Client: The target is ribonuclease P protein component 2 from Candidatus Lokiarchaeota: MKLKYIRQRYILFEVICPSKQNFNKEVIIKAIGKKLIKFFGEYNTFKVGLWMIRWDPQNQIGILRVDNVSKYHVISAMFLIKEINSSPVIFHTRKTSGTIKRTLKIWRQIFSCLPPRQEKR

The starting minibinder is: DELEEEYREIMNILEEAYQEYKQEAEQAKSEEEYDFYQLAIENAESVMAEVRAEFEELMAEQQ

Modelled complex:
């Protein structure tokens, strides 16, 4: 068991909302956190290390950073979010990778747009 | 082990949600509603495949 060296993973995703709402990053992170707590408990949620690296509110595209051992909790929680503010949504997980550089390359390839500047914590 | 048991629990939760979306697609009342649920179904299949892949990677790293 190698608990001391936790590698990070990056999750490229988009939020599909038929009613065309533009959610800010705080709403998105809160929704993910609530779902993590609901299905996996506060202890597992505490271990996730969740951070929004990039968020494009105009296009509703983002990159999350998570601890490797918690990645499947996070992508599962994202899939299980069915609505935000009573509006139906899909958290469409597009790609995951081990480096931000590869993730940004994939962003440009899939969405044909420039990623925004790195988000502040 | 504990990791494998947690993986199975997660997959059960995902499978249930996946089946719910399939039922919603079958009962959709418009093309727009059907297309939305089809996207959710395709996303669920991709998510479950990704979760399985990450579990396999984590198991390999424990050696």
């Amino acid at each position: 068991m190698k608990l001391k060296y936790i590698r990070q993973r990056y999750i490229l995703f988009e939020v599909i909302c038929p009613s065309k709402q533009n959610f800010n990053k705080e709403v998105i992170i809160k929704a993910i956190g609530k779902k993590l707590i609901k299905f996996f408990g506060e202890y597992n949620t505490f271990k996730v290390g969740l951070w929004m690296i990039r968020w494009d509110p105009q296009n509703q595209i983002g990159i999350l950073r998570v601890d490797n051992v918690s990645k499947y909790h996070v992508i599962s929680a994202m899939f299980l979010i069915k609505e935000i503010n009573s509006s139906p949504v899909i958290f469409h997980t597009r790609k995951t990778s081990g480096t931000i550089k590869r993730t940004l390359k994939i962003w440009r390839q899939i969405f044909s747009c420039l990623p925004p500047r790195q988000e502040k914590r | 082990d504990e990791l494998e048991e947690e993986y199975r629990e997660i997959m059960n939760i995902l499978e249930e949600a996946y089946q719910e979306y399939k039922q919603e697609a079958e009962q959709a009342k418009s093309e727009e509603e059907y297309d939305f649920y089809q996207l959710a179904i395709e996303n669920a299949e991709s998510v479950m495949a990704e979760v399985r892949a990450e579990f396999e990677e984590l198991m390999a790293e424990q050696q």

Consultant: All structures and effects on binding here are computed predictions, with nothing measured.

Client: In the first trial, does the binder mutation Leu39→Phe make a stronger binder than the starting design, or a weaker one?

Consultant: Neither; it is predicted to bind equivalently. Leu39, on the binder's second helix, rests against the target's Ile16 and Ile90. Phenylalanine keeps that hydrophobic contact and also reaches target His92, without evident benefit. The starting design remains the incumbent, the best so far and the base for the next mutation.

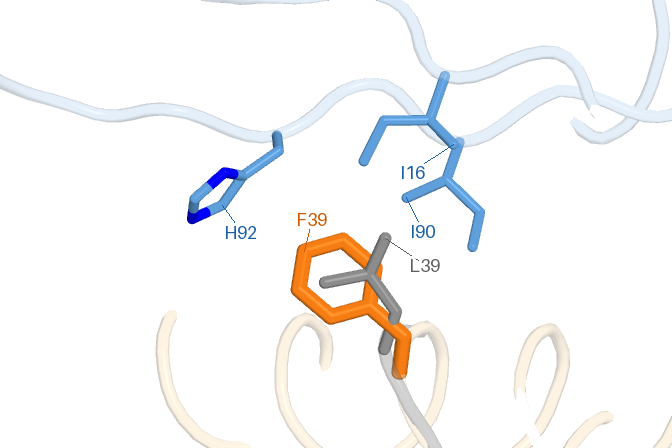
Binder Leu39→Phe beside target Ile16, Ile90 and His92, with the old side chain gray, the new one orange and target residues blue. Each close-up shows one of several predicted models, with close polar atoms joined by dashes; only those that persist from model to model count as bonds in the text.

Client: Is it true that Leu14→Ile, Asn43→Phe and Glu54→Thr together would leave binding unaffected?

Consultant: No, predicted binding drops, so they are discarded. On the first helix, Ile14 keeps target Phe79 but loses leucine's contacts with Ser76 and Leu80. On the second, Phe43 gains hydrophobic contacts but cannot make asparagine's hydrogen bonds to the target backbone at Phe91 and Thr93. Thr54 gives up salt bridges to target Arg9 and Lys71. Any of these losses could be responsible.

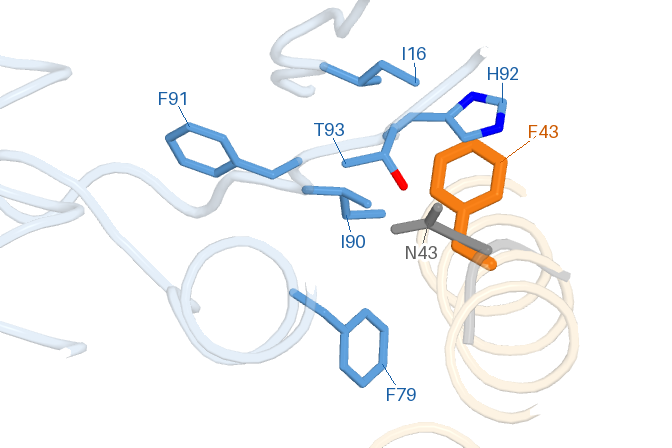
Binder Asn43→Phe among target Ile16, Ile90, Phe91, His92 and Thr93.

Client: What would you expect Val47→Met to do to binding strength, if anything?

Consultant: Probably weaken it, so valine stays. Val47 sits midway along the second helix against target Ile75 and Phe79. Methionine also reaches Met78 and Thr93, but binder Glu50 loses its salt bridge to target Lys71, and binder Phe36 loses target Val89. The longer side chain may disturb how the helix sits.

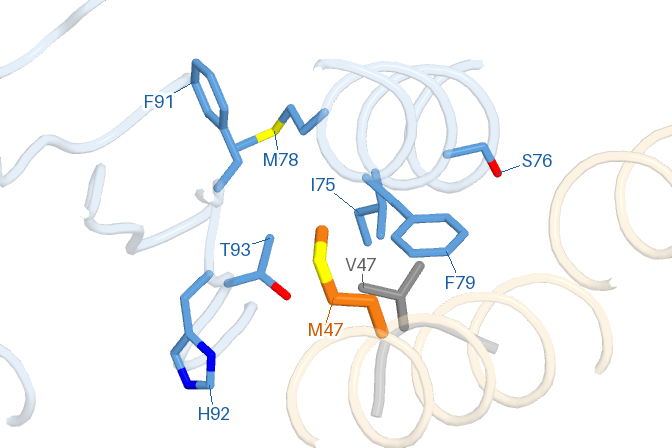
Binder Val47→Met with target Ile75, Met78, Phe79 and Thr93.

Client: Which better describes the variant with Phe36→Met and Asn43→Ser: stronger than the incumbent, or weaker?

Consultant: Far weaker in the prediction, and neither mutation is kept. The Phe36 ring spans target Pro18, Pro88, Val89 and Ile90, whereas methionine holds only Pro18 and Ile90. Ser43 still bonds to the target backbone at Phe91, but no longer at Thr93. Both changes plausibly loosen the hold on these strands and loops.

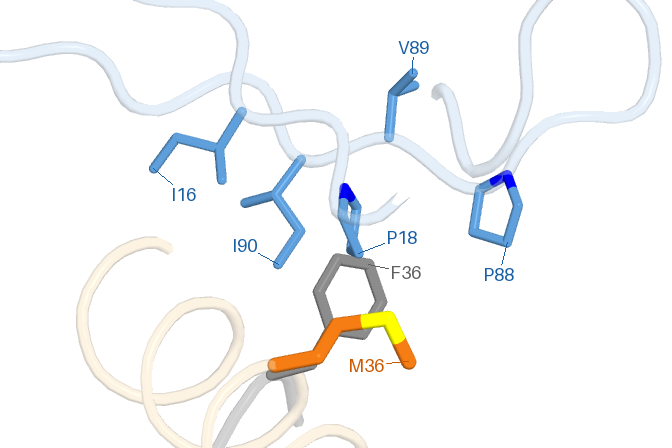
Binder Phe36→Met near target Pro18, Pro88, Val89 and Ile90.

Client: Would Ile13→Val, Leu39→Met and Ala40→Met leave binding unaffected?

Consultant: No, modelled binding falls sharply, and the incumbent stands. Val13 still meets target Phe39 and Leu80, Met39 still meets target Ile16 and Ile90, and Met40 touches Ile90 as alanine does. The contacts don't explain the loss.

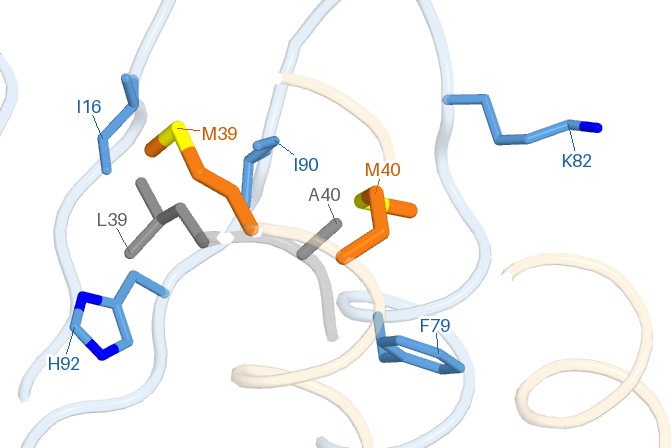
Binder Leu39→Met and Ala40→Met with target Ile16, Ile90 and His92.

Client: What do you expect Ala44→Gly to do to binding?

Consultant: Probably strengthen it, and this variant becomes the incumbent. Ala44, on the second helix, lies against target Phe79, which glycine only grazes. Since glycine usually destabilizes a helix, the gain is surprising. Removing the methyl group might let the helices settle around that ring, though the contacts don't establish this.

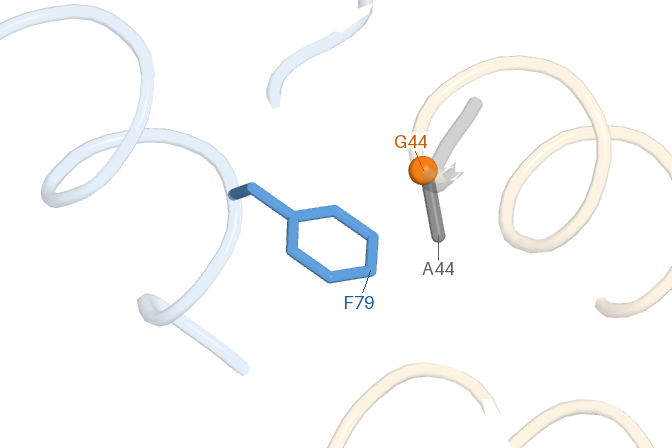
Binder Ala44→Gly beside target Phe79.

Client: Is the Ile13→Gln variant stronger or weaker than this new incumbent?

Consultant: Neither; computed binding is about equal, so Ile13 stays. Glutamine touches the same target residues, Phe39 and Leu80. Its methylene groups may supply enough nonpolar surface at this first-helix position.

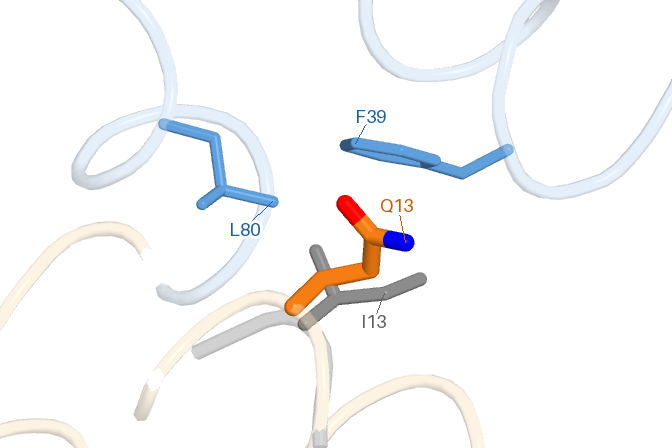
Binder Ile13→Gln with target Phe39 and Leu80.

Client: Is it true that the binder mutations Glu9→Arg and Glu50→Gln would leave binding unchanged?

Consultant: No, predicted binding rises, and both join Gly44 in the incumbent. On the first helix, Glu9 has no lasting target contact, while arginine donates a hydrogen bond to the backbone of target Phe39. On the second, Gln50 stays against target Ile75 but loses glutamate's salt bridge to Lys71 and hydrogen bond to Thr96. A neutral amide may be easier to bury beside isoleucine, but this trial cannot assign the credit.

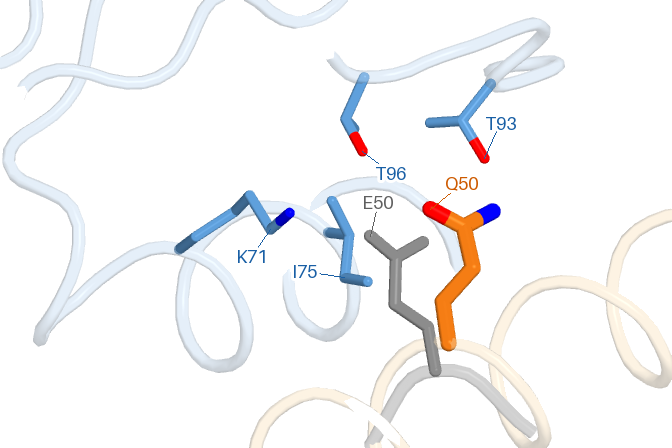
Binder Glu50→Gln near target Lys71, Ile75 and Thr96.

Client: What would Ala17→Glu, Tyr21→Ile and Gly44→Phe do to binding, if anything?

Consultant: They are predicted to weaken it greatly, so none is kept. All three positions touch target Phe79 before and after, and Glu17 adds contact with target Leu80 and a salt bridge to Lys82. However, binder Asn43 loses its bond to the backbone of target Thr93, and binder Phe36 and Leu39 lose some packing. A bulky ring at 44 could be wedging the second helix away, though it is not tested alone.

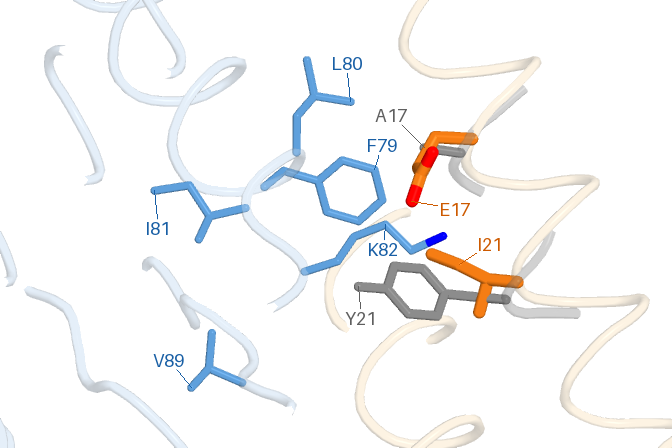
Binder Ala17→Glu and Tyr21→Ile with target Phe79, Leu80 and Lys82.

Client: With Arg9→Tyr and Tyr18→Ala, is the binder stronger or weaker?

Consultant: Neither, by prediction, and the incumbent is unchanged. Tyr9 preserves the hydrogen bond to the backbone of target Phe39 and adds contact with Phe40. Binder position 18 only skims target Phe79 as either tyrosine or alanine, so its ring seems to contribute little.

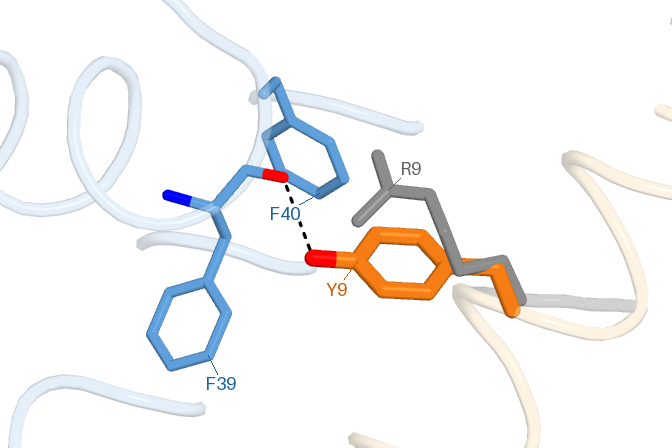
Binder Arg9→Tyr beside target Phe39 and Phe40.

Client: Is it true that Ala17→Phe would leave binding unaffected?

Consultant: Yes, essentially unaffected in the model, so it is not adopted. From the first helix, alanine reaches only target Phe79, while the ring also meets target Phe39, Leu80 and Lys82. There is apparently room for an aromatic group, but more contact need not mean better binding.

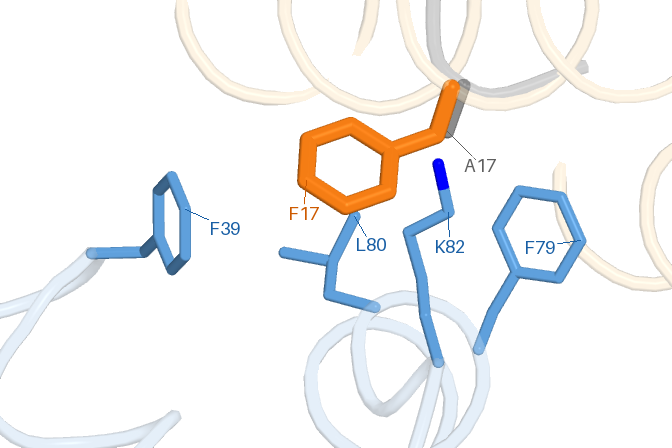
Binder Ala17→Phe among target Phe39, Phe79, Leu80 and Lys82.

Client: What effect on binding would you expect from Arg9→Leu in the binder?

Consultant: Probably none, and arginine stays. Leucine loses the hydrogen bond to target Phe39 and finds no stable partner, so that bond looks dispensable. The earlier gain may instead come from removing Glu9, from Glu50→Gln, or from both.

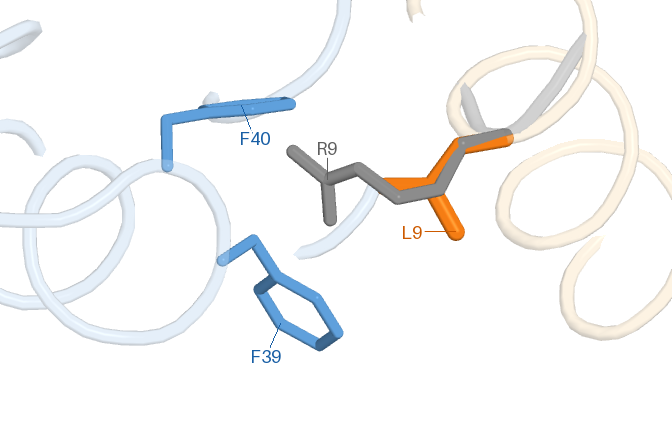
Binder Arg9→Leu with target Phe39 and Phe40.

Client: Which describes Ala17→Glu alone: stronger than the incumbent, or weaker?

Consultant: Neither; expected binding is equivalent, and the incumbent holds. Glutamate keeps target Phe79, adds Leu80 and forms a salt bridge with Lys82, which may only repay the cost of shedding water. This suggests that the large loss in its earlier combination involves Tyr21→Ile, Gly44→Phe or both.

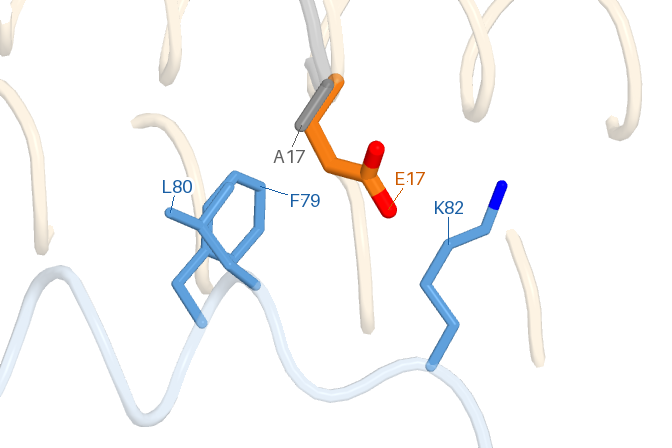
Binder Ala17→Glu near target Phe79, Leu80 and Lys82.

Client: Would Ile10→Thr with Glu61→Met leave binding as it is?

Consultant: Yes, predicted binding is much the same, and neither is carried forward. Threonine, branched like isoleucine, still lies against target Phe40 and Tyr72. Near the binder's C-terminus, Met61 loses glutamate's backbone hydrogen bond with target Lys4, which appears to matter little.

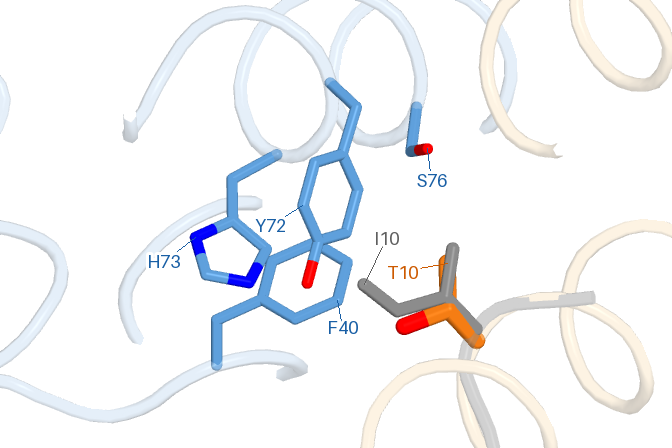
Binder Ile10→Thr with target Phe40, Tyr72, His73 and Ser76.

Client: What would you expect from Phe36→Gly with Leu39→Met?

Consultant: Much weaker predicted binding, so both are dropped. In the incumbent, Phe36 covers target Ile16, Pro18, Pro88, Val89 and Ile90; glycine scarcely reaches even Ile90. Met39 keeps target Ile16 and His92 but loses Ile90. Uncovering this hydrophobic patch is a likely cause, although glycine may also loosen the helix, and Leu39→Met features in another large loss too.

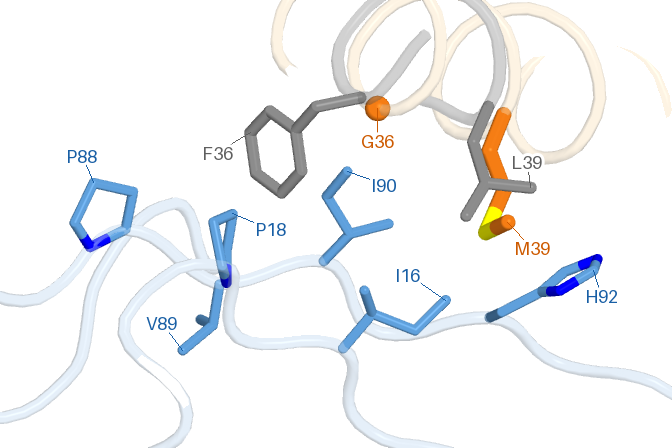
Binder Phe36→Gly and Leu39→Met with target Ile16, Pro18, Pro88, Val89, Ile90 and His92.

Client: Do Ile10→Val, Ala17→Tyr and Glu54→Asp make a stronger binder or a weaker one?

Consultant: A stronger one, as modelled, and it becomes the incumbent. Val10 retains target Phe40 and Tyr72. Tyr17 extends beyond target Phe79 to Phe39, Leu80 and Lys82. The shorter Asp54 keeps the salt bridge to target Lys71 and adds a hydrogen bond to the backbone of Tyr72. Elsewhere, binder Glu6 settles against target Tyr72 and His73, while binder Phe36 loses target Ile16. No mutation can be credited alone, and phenylalanine at 17 reaches the same residues as tyrosine without a gain.

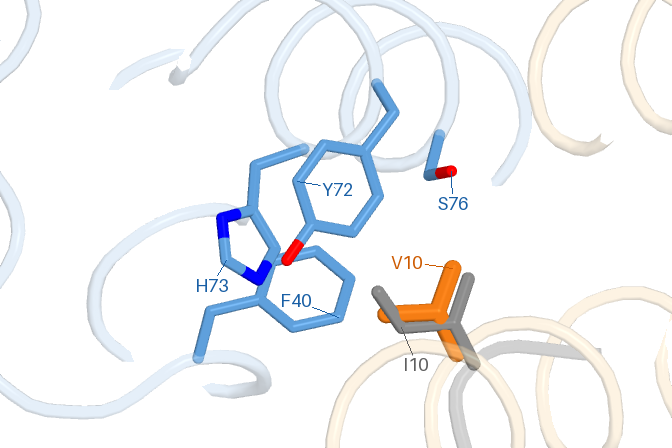
Binder Ile10→Val with target Phe40, Tyr72, His73 and Ser76.

Client: Which design is best overall?

Consultant: That one, carrying Glu9→Arg, Ile10→Val, Ala17→Tyr, Ala44→Gly, Glu50→Gln and Glu54→Asp. It is predicted to bind far better than the start, with a confidently modelled interface. Its sequence is: DELEEEYRRVMNILEEYYQEYKQEAEQAKSEEEYDFYQLAIENGESVMAQVRADFEELMAEQQ

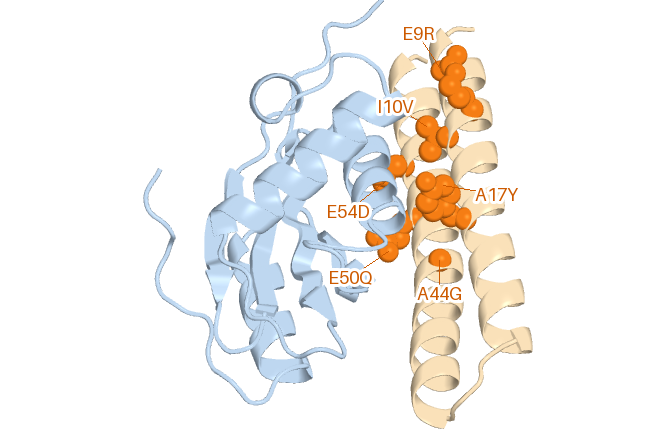
The final complex, with the target pale blue, the binder pale orange and side chains that differ from the start as orange spheres.

Client: What does this target want from a binder?

Consultant: The predictions favor nonpolar coverage of the target's helical face around Tyr72, Ile75, Phe79 and Leu80, supplied by binder Val10, Ile13, Leu14, Tyr17, Tyr21, Val47, Val51 and Leu58. Near target Phe79, the second helix does better with small side chains: glycine over alanine at 44, and valine over methionine at 47.

Along the target's strands and loops, they favor an aromatic ring at binder position 36, leucine or phenylalanine at 39, alanine at 40, and asparagine at 43 to bond with the backbone. Near target Lys71, they favor neutral Gln50 and acidic Asp54. Most of these preferences are inferred from combined mutations, so they are less certain.

Binder positions 9, 13 and 17 tolerate varied chemistry. The changes to avoid, on these predictions, are removing the ring at 36, breaking Asn43's hydrogen bonds and adding bulk at 47, and possibly at 40 or 44.